# Designing a nanobody against Csm2

The target is Csm2, a type III-A CRISPR-associated protein from Clostridium. The site is a helical surface that mixes hydrophobic patches with charged side chains.

Target sequence: MKKFCKSDNDSKFKEYEEYFKKNILTLNKVDYDEFIEKGKAYSDLLKNNGLTTSMIRKIYNEILKANEAIDLKRLRPMLAYAYGRNRVKGLQSLFYTLDDVLKRLNPKTDSSEIENVKEFLEVIIAYMKFYGDRY

Starting nanobody: QVQLVESGGGLVQPGGRLRLSCAASGFDIFFSKVQWYRQSPGTERELVAAIRGIFGITDYGDSVKGRFTISRDNAKTTVYLEMNSLKPEDTATYYCSARRFGRTYWGRGTQVTVSS

In silico complex, binder last:
């Protein structure tokens, strides 16, 4: 049943996208265990929908170069280009989450928001590649 | 309860070696950015070295490149700073810092003195 399967996946993507959109920029106010569990679940969903470690590492490497919020905001066109050429559902979801977060970065804030974006991506990458088992 | 405990400081002659340890408890350092800072009296804290993320990406201050090496042992939850070719200007209190999900934690520091 195509409609049934699509509805289930779309709901899960929206749940995680909304969670991370709301919580990445204020990470110090978020419950750590909940963030990690959501990150693990989102990573599994992304991986199962075609996101590869290679795709996310390219994004992560560009974000690592950022020292100011404007550096990250300038990445938005490059991320859109990568998304437009690669219509993998997992990549689309990650792009929607990141683009919204980068759009809302305060250009005058300290480096905390930039570090939060990096930490989010590190959690996703970790559960895609190095951490997959239960504790 | 996050705690960072530095050790391995001491008195050493110019050209000598020391290895500092930063033992972490209450969290997994695998996801954290762990940094060594140093501070001499009357100065601001200076970043010495950093190791971050699942890939262990390292970075160094210009004054210590080639002489200092940061590394970590995830099984022991410990980060190391190997300090070679020590100079009198390396004399400082060395602090370990970890950033984890929007929060920054500091150790109490360990003294390194490079002197004849």
């Amino acid at each position: 049943m195509k409609k049934f399967c699509k509805s289930d996946n779309d709901s899960k993507f929206k749940e995680y996208e909304e969670y991370f959109k709301k919580n990445i920029l204020t990470l110090n106010k978020v419950d750590y265990d909940e963030f990690i569990e959501k990150g693990k679940a989102y990573s599994d969903l992304l991986k199962n929908n075609g996101l590869t470690t290679s795709m996310i590492r390219k994004i992560y490497n560009e974000i690592l170069k950022a020292n100011e919020a404007i550096d990250l905001k300038r990445l938005r066109p490059m991320l859109a280009y990568a998304y437009g050429r690669n219509r993998v559902k997992g990549l689309q979801s990650l792009f929607y989450t990141l683009d919204d977060v980068l759009k809302r970065l305060n250009p005058k804030t300290d480096s905390s928001e930039i570090e939060n974006v990096k930490e989010f991506l590190e959690v996703i990458i970790a559960y895609m590649k190095f951490y997959g088992d239960r504790y | 309860q996050v705690q960072l405990v530095e050790s391995g400081g001491g008195l050493v002659q110019p050209g000598g070696r020391l290895r500092l340890s930063c033992a972490a408890s209450g969290f997994d350092i695998f996801f954290s950015k762990v940094q060594w800072y140093r501070q001499s009296p009357g100065t601001e804290r200076e970043l010495v070295a950093a190791i971050r993320g699942i890939f262990g990406i390292t970075d160094y201050g210009d004054s210590v490149k080639g002489r200092f090496t940061i590394s970590r042992d995830n099984a022991k939850t410990t980060v190391y700073l190997e300090m070679n070719s020590l100079k009198p200007e390396d004399t400082a209190t060395y602090y370990c810092s970890a950033r984890r999900f929007g929060r920054t934690y500091w150790g109490r520091g360990t003294q390194v003195t490079v002197s004849s």

Every structure and binding outcome here is a computational prediction, and none comes from an assay.

In the starting model, all three of the nanobody's binding loops reach Csm2. CDR1 lays F31 against target V123, A126 and Y127. CDR2 pairs R52 with target E115 and E122, while CDR3 sets F101 among target Y32, F35, I36 and V123. Each step mutates the best design so far, called the template, and is judged against it. Residues belong to the nanobody unless marked as the target's.

Step 1. The combination of F31G in CDR1 with R52D and F55M in CDR2 is predicted to be strongly affinity-reducing. The variant has no reliable pose, so only the old contacts offer clues. F31 and F55 give up aromatic packing, and an acid replaces the arginine paired with target E115 and E122, plausibly turning attraction into repulsion. The starting design remains the template.

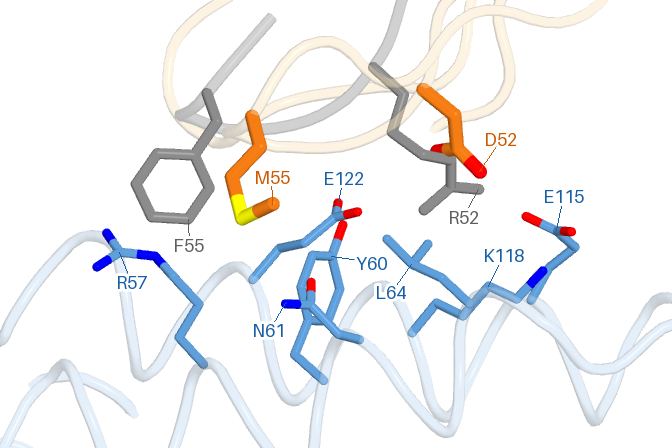
R52D and F55M near target R57, Y60, E115 and E122, with old side chains in gray, new ones in orange and target residues in blue. Each close-up shows one of several predicted models, with close polar atoms joined by dashes; only those that persist from model to model count as bonds in the text.

Step 2. For R52T and I54V in CDR2 with F101K in CDR3, the computed verdict is strongly destabilizing for binding. The model cannot place this variant with confidence. Threonine cannot form the salt bridges of R52, and lysine brings charge to a position that faced a hydrophobic patch, so either could be responsible. None of the mutations is kept.

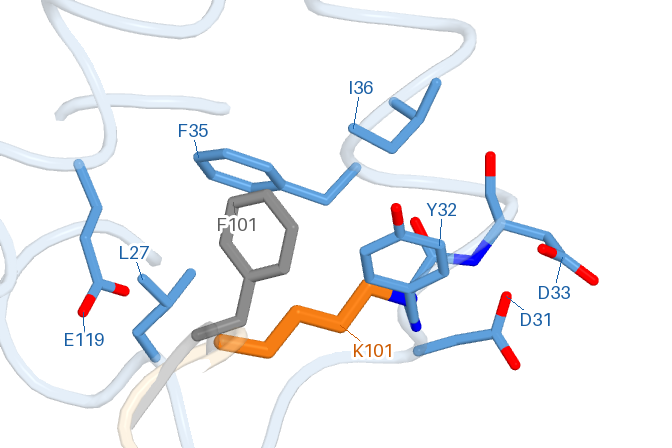
F101K, laid onto the earlier design's pose, beside target Y32, F35 and I36.

Step 3. The variant with F31S, F101M and R103Y is expected to bind about as well as the template, which stays. S31 holds on to target V123 alone. In CDR3, M101 rests against target L27, V30, Y32 and F35 and adds a backbone hydrogen bond to target N28, a residue Y103 engages just as arginine did. G102 loses its bond to target E119. Gains and losses may cancel.

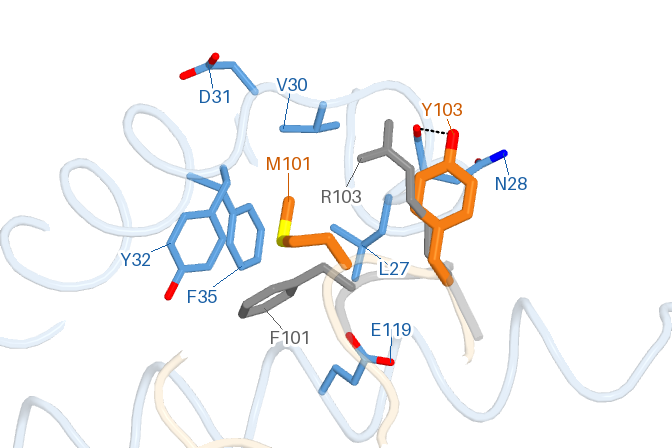
F101M and R103Y with target L27, N28, V30, Y32 and F35.

Step 4. Together, I54V, R100Y and F101G are predicted to be affinity-enhancing, and all three enter the template. V54 stays on target I125 and A126 and trades target F130 for K129. Y100 leans on target Y32, as arginine did. G101 sheds the ring's packing but keeps the backbone hydrogen bond to target E119, while R99 loses its salt bridge to that glutamate. Aromatic pairing at 100 or a more pliable loop might help, but no mutation can be credited alone.

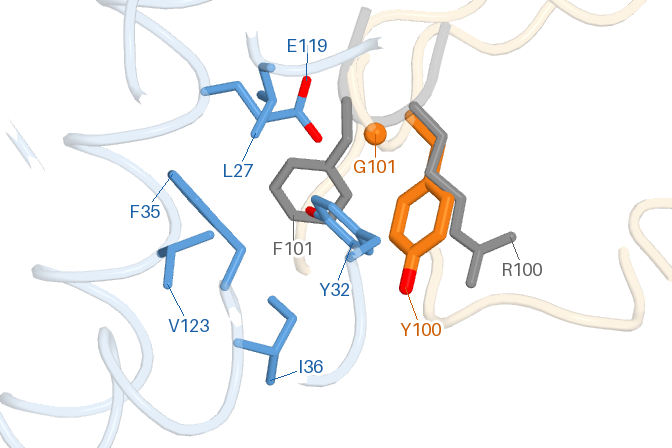
F101G and R100Y with target Y32, F35, I36 and E119.

Step 5. For R52Y and G101Y, the predicted verdict is strongly destabilizing for binding, and both are dropped. No dependable pose emerges. Tyrosine lacks the charge that R52 offers target E115 and E122. Since position 101 has already housed phenylalanine and methionine, the lost arginine seems the likelier cause.

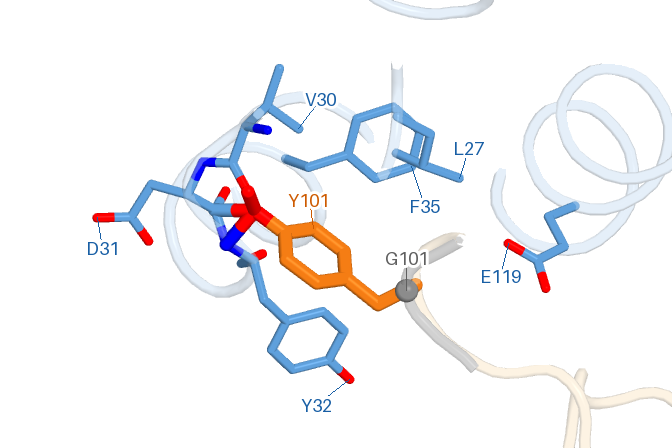
G101Y with target L27, Y32, F35 and E119.

Step 6. The S32A variant, altered in CDR1, is expected to bind more tightly than the template, and it takes over. Neither serine nor alanine makes lasting contact with Csm2. Elsewhere, F30 picks up target F130 and V54 leaves target I125. The contacts do not really explain the gain, which may come from a shift in how the loop sits.

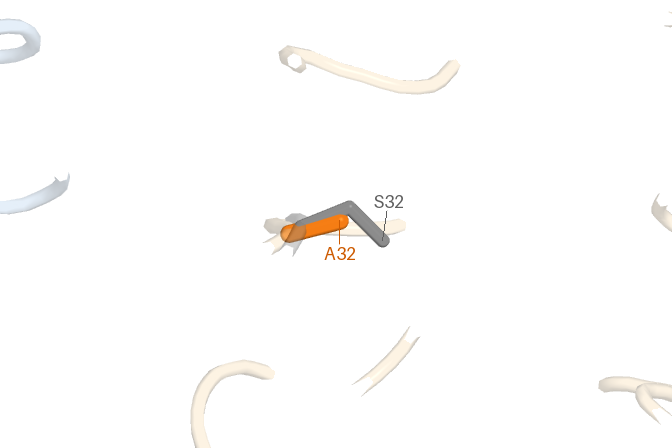
S32A, with no target residue close enough to be drawn.

Step 7. The CDR3 mutations R99S, G101S and R103T are classed by the prediction as strongly affinity-reducing and are discarded. In the template, R99 hydrogen-bonds to target N116 and the backbone of target S112, and R103 to the backbone of target N28. The new pose is uncertain, but serine and threonine may be too short to span those gaps.

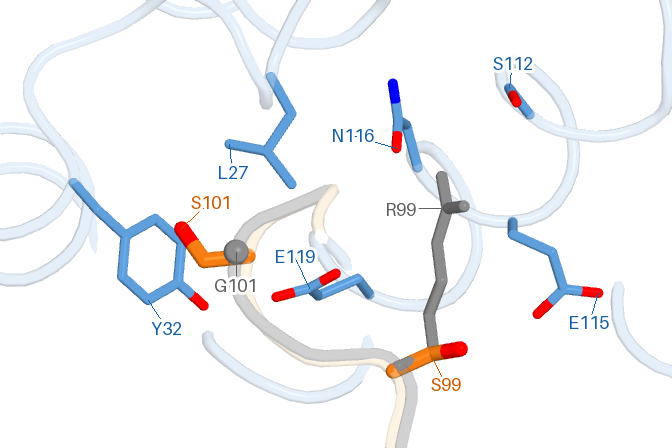
G101S and R99S, laid onto the earlier design's pose, near target S112, N116 and E119.

Step 8. For F30Q, R52V and V54Q, the computed effect on binding is severely destabilizing, so the template stands. With no trustworthy pose, the reasons are inferred. Polar glutamines replace hydrophobic residues that lay against target F130, and valine has neither the reach nor the charge to pair with target E115 and E122.

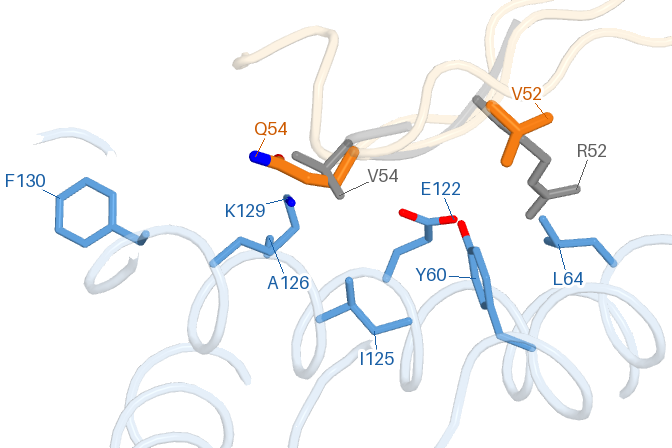
R52V and V54Q with target L64, E122, K129 and F130.

Step 9. The variant with F31L and F55S is expected to bind far less tightly than the template and is set aside. It too cannot be placed reliably. Leucine keeps position 31 hydrophobic, whereas serine removes a ring that covered target T53, R57, Y60 and I125. That makes F55S the stronger suspect, though this step does not separate the two.

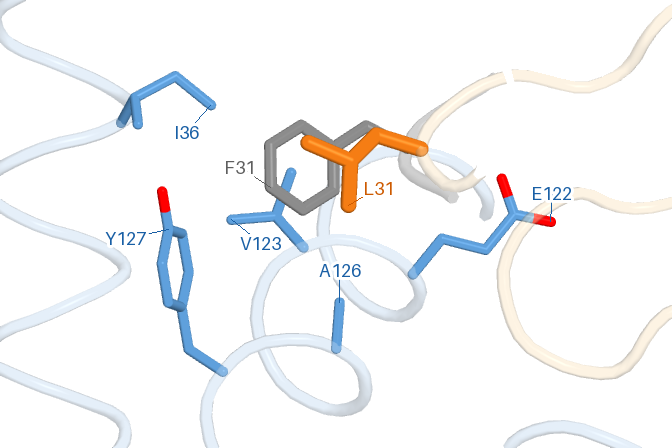
F31L, laid onto the earlier design's pose, beside target I36, V123, A126 and Y127.

Step 10. As a group, F31M, R52G and R99Y are predicted to be sharply affinity-reducing and are not kept. M31 retains target V123 and A126 but misses I36 and Y127. Y99 reproduces arginine's contacts with target S112, E115 and N116. G52 no longer engages Csm2, and the missing salt bridges probably outweigh the new contacts V54 makes with target E122 and I125.

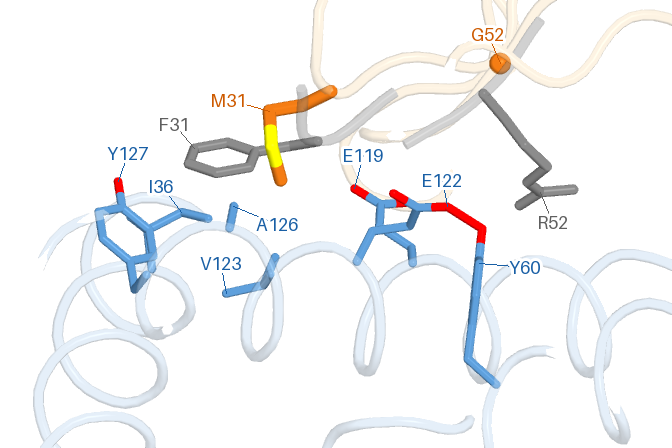
F31M and R52G with target I36, E122, V123, A126 and Y127.

Step 11. For R52W alone, the modelled verdict is strongly destabilizing for binding, so arginine stays. Tryptophan still touches target L64 but loses the packing against target K118 and the salt bridges to target E115 and E122. V54 gains the same contacts as in step 10, while F30 and F31 slip off target F130 and I36, respectively. Bulk apparently cannot replace positive charge beside these glutamates.

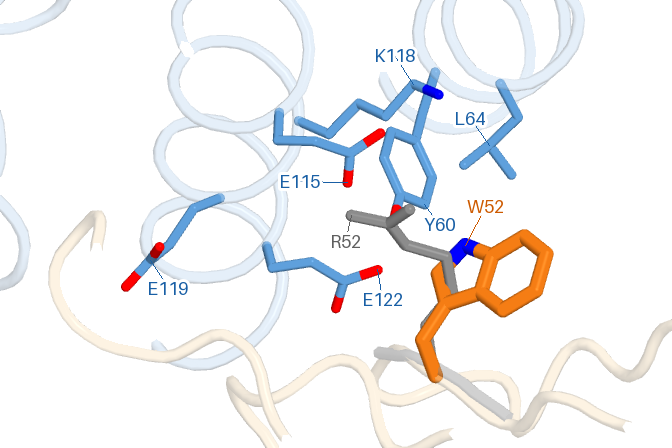
R52W with target L64, E115, K118 and E122.

Step 12. The variant carrying F30W, R52N and F55L is expected to bind much more weakly than the template and is dropped. W30 moves from target F130 to A126 and Y127. N52 hydrogen-bonds to target Y60 and E122, and L55 keeps target R57 and Y60 but not T53 or I125. Neutral hydrogen bonds may be a poor substitute for salt bridges, and the lost ring may add to the cost.

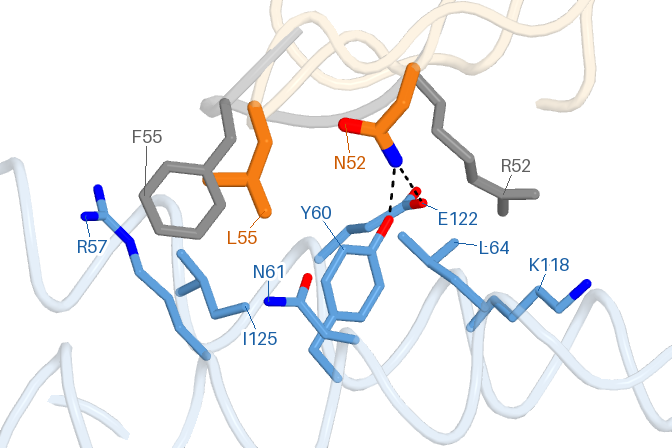
R52N and F55L with target R57, Y60, E122 and I125.

Step 13. F55L by itself is predicted to be strongly affinity-reducing, and phenylalanine remains. Leucine still meets target R57, Y60 and I125, exchanging target T53 for K129, while CDR1 loses its hold on target F130 and I36. With such similar neighbours, shape is a likely explanation: a flat aromatic face can lie against arginine and tyrosine in a way a branched chain cannot.

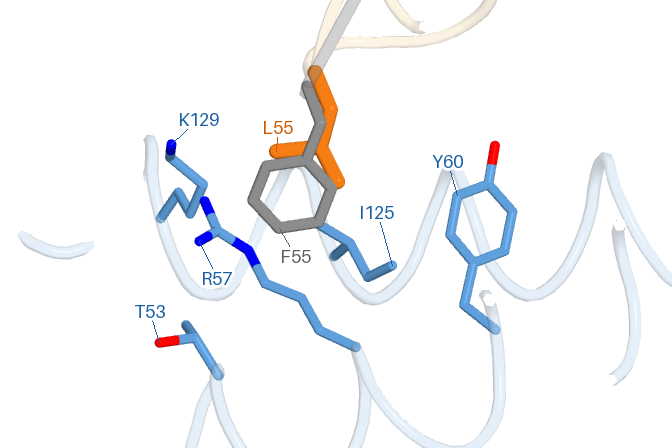
F55L with target T53, R57, Y60, I125 and K129.

Step 14. For D28I and F31I in CDR1, the computed verdict is stabilizing for binding, and both join the template. D28 had no lasting contact, and I28 only grazes target I36 and Y127. I31 gives up those same residues but keeps target V123 and A126. V54 regains target I125, and F30 leaves target F130. The isoleucines may share the patch that phenylalanine covered, or removing a nearby charge may help.

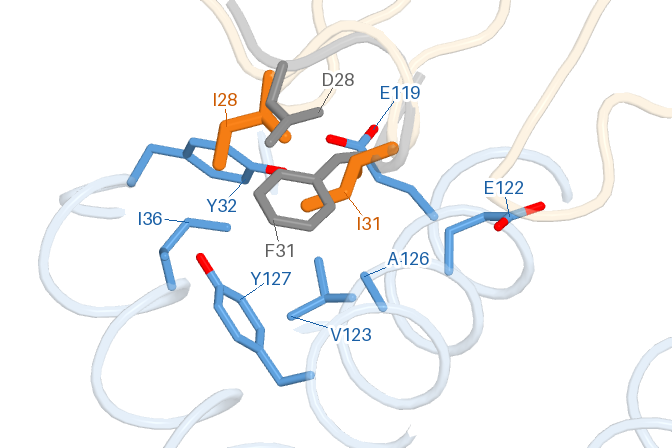
F31I and D28I with target I36, V123, A126 and Y127.

Step 15. The V34I variant is expected to bind about as well as the template and is not adopted. This CDR1 position has no persistent contact with Csm2 in either form, so a little extra bulk seems to matter little. R103 loses its packing against target N28 without evident cost.

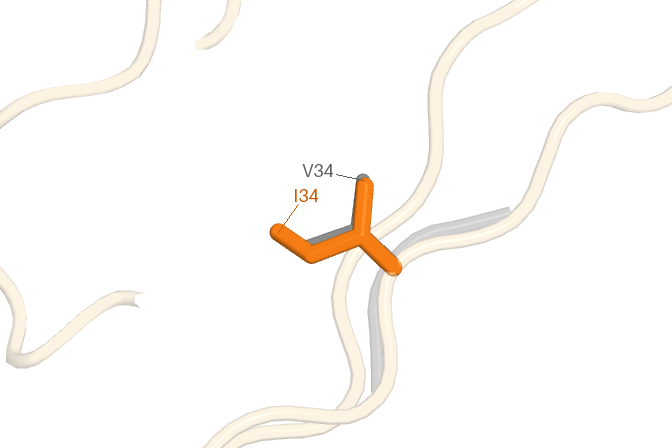
V34I, with no target residue near enough to be shown.

Step 16. The set V54F, Y100R and G102Y is predicted to be heavily affinity-reducing and is rejected. F54 loses target A126 and the backbone hydrogen bond to target E122. R100 stays on target Y32 and adds a salt bridge to target D33. Y102 gives up the backbone bond to target E119 and settles against target N28, which R103 no longer touches. The larger side chains may push both loops out of register.

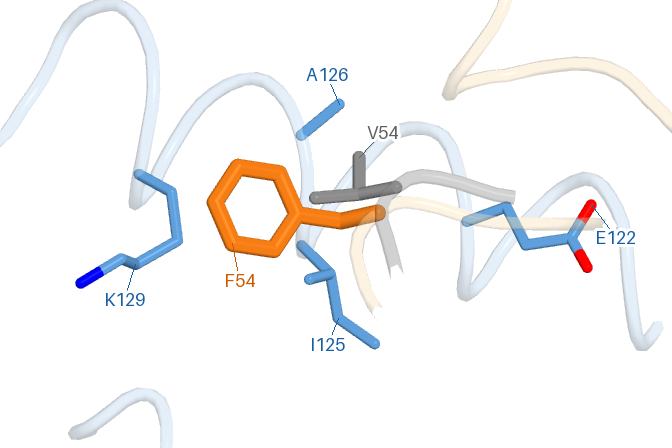
V54F with target E122, I125, A126 and K129.

Step 17. For G56A and I57V in CDR2 with T104N in CDR3, the predicted verdict is neutral for binding, leaving the template unchanged. Positions 56 and 104 have no lasting contact before or after. I57 only brushes target Y60 and L64, whereas V57 sits against L64, a change apparently too small to matter.

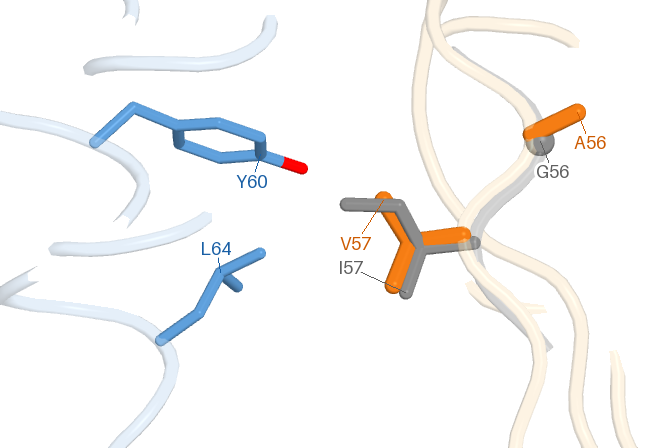
I57V and G56A near target Y60 and L64.

The best design overall is the template from step 14, carrying D28I, F31I, S32A, I54V, R100Y and F101G. It is predicted to bind far better than the starting nanobody, and its interface is modelled with confidence.

Final nanobody: QVQLVESGGGLVQPGGRLRLSCAASGFIIFIAKVQWYRQSPGTERELVAAIRGVFGITDYGDSVKGRFTISRDNAKTTVYLEMNSLKPEDTATYYCSARYGGRTYWGRGTQVTVSS

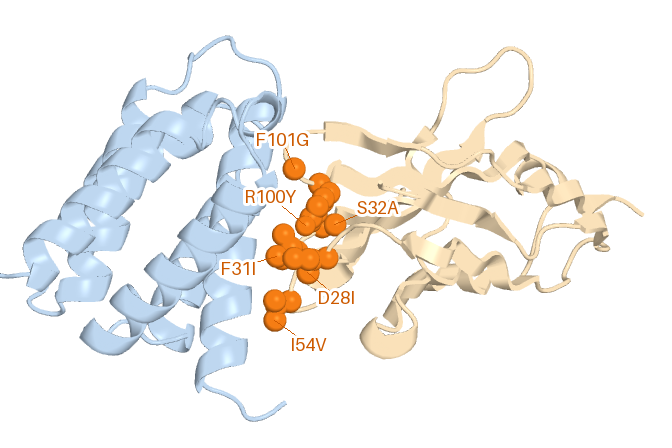
The final complex, with Csm2 in pale blue, the nanobody in pale orange and the side chains that differ from the start as orange spheres.

So what does Csm2 want from a binder? Most clearly, the predictions favor arginine at 52 and phenylalanine at 55. In the final model, R52 joins K33 in pairing with target E115, and F55 lies against target R57, Y60 and I125. Every variant that replaces either fares far worse, including the single mutations R52W and F55L.

Around these anchors, the favored designs have modest hydrophobic side chains: I31 on target V123 and A126, V54 on target I125, A126 and K129, and I28 at the edge. These arrive in combinations, so their individual worth is uncertain. Only alanine at 32 shows a benefit alone, apparently an indirect one. In CDR3, the favored arrangement puts Y100 on target Y32, the backbones of G101 and G102 against target E119, and long hydrogen-bonding side chains at 99 and 103 within reach of target S112, N116 and N28.

The predictions argue against removing the charge at 52 or the ring at 55. More tentatively, since the evidence comes from combined mutations, they also disfavor short side chains at 99 and 103 and bulky rings at 54 and 102.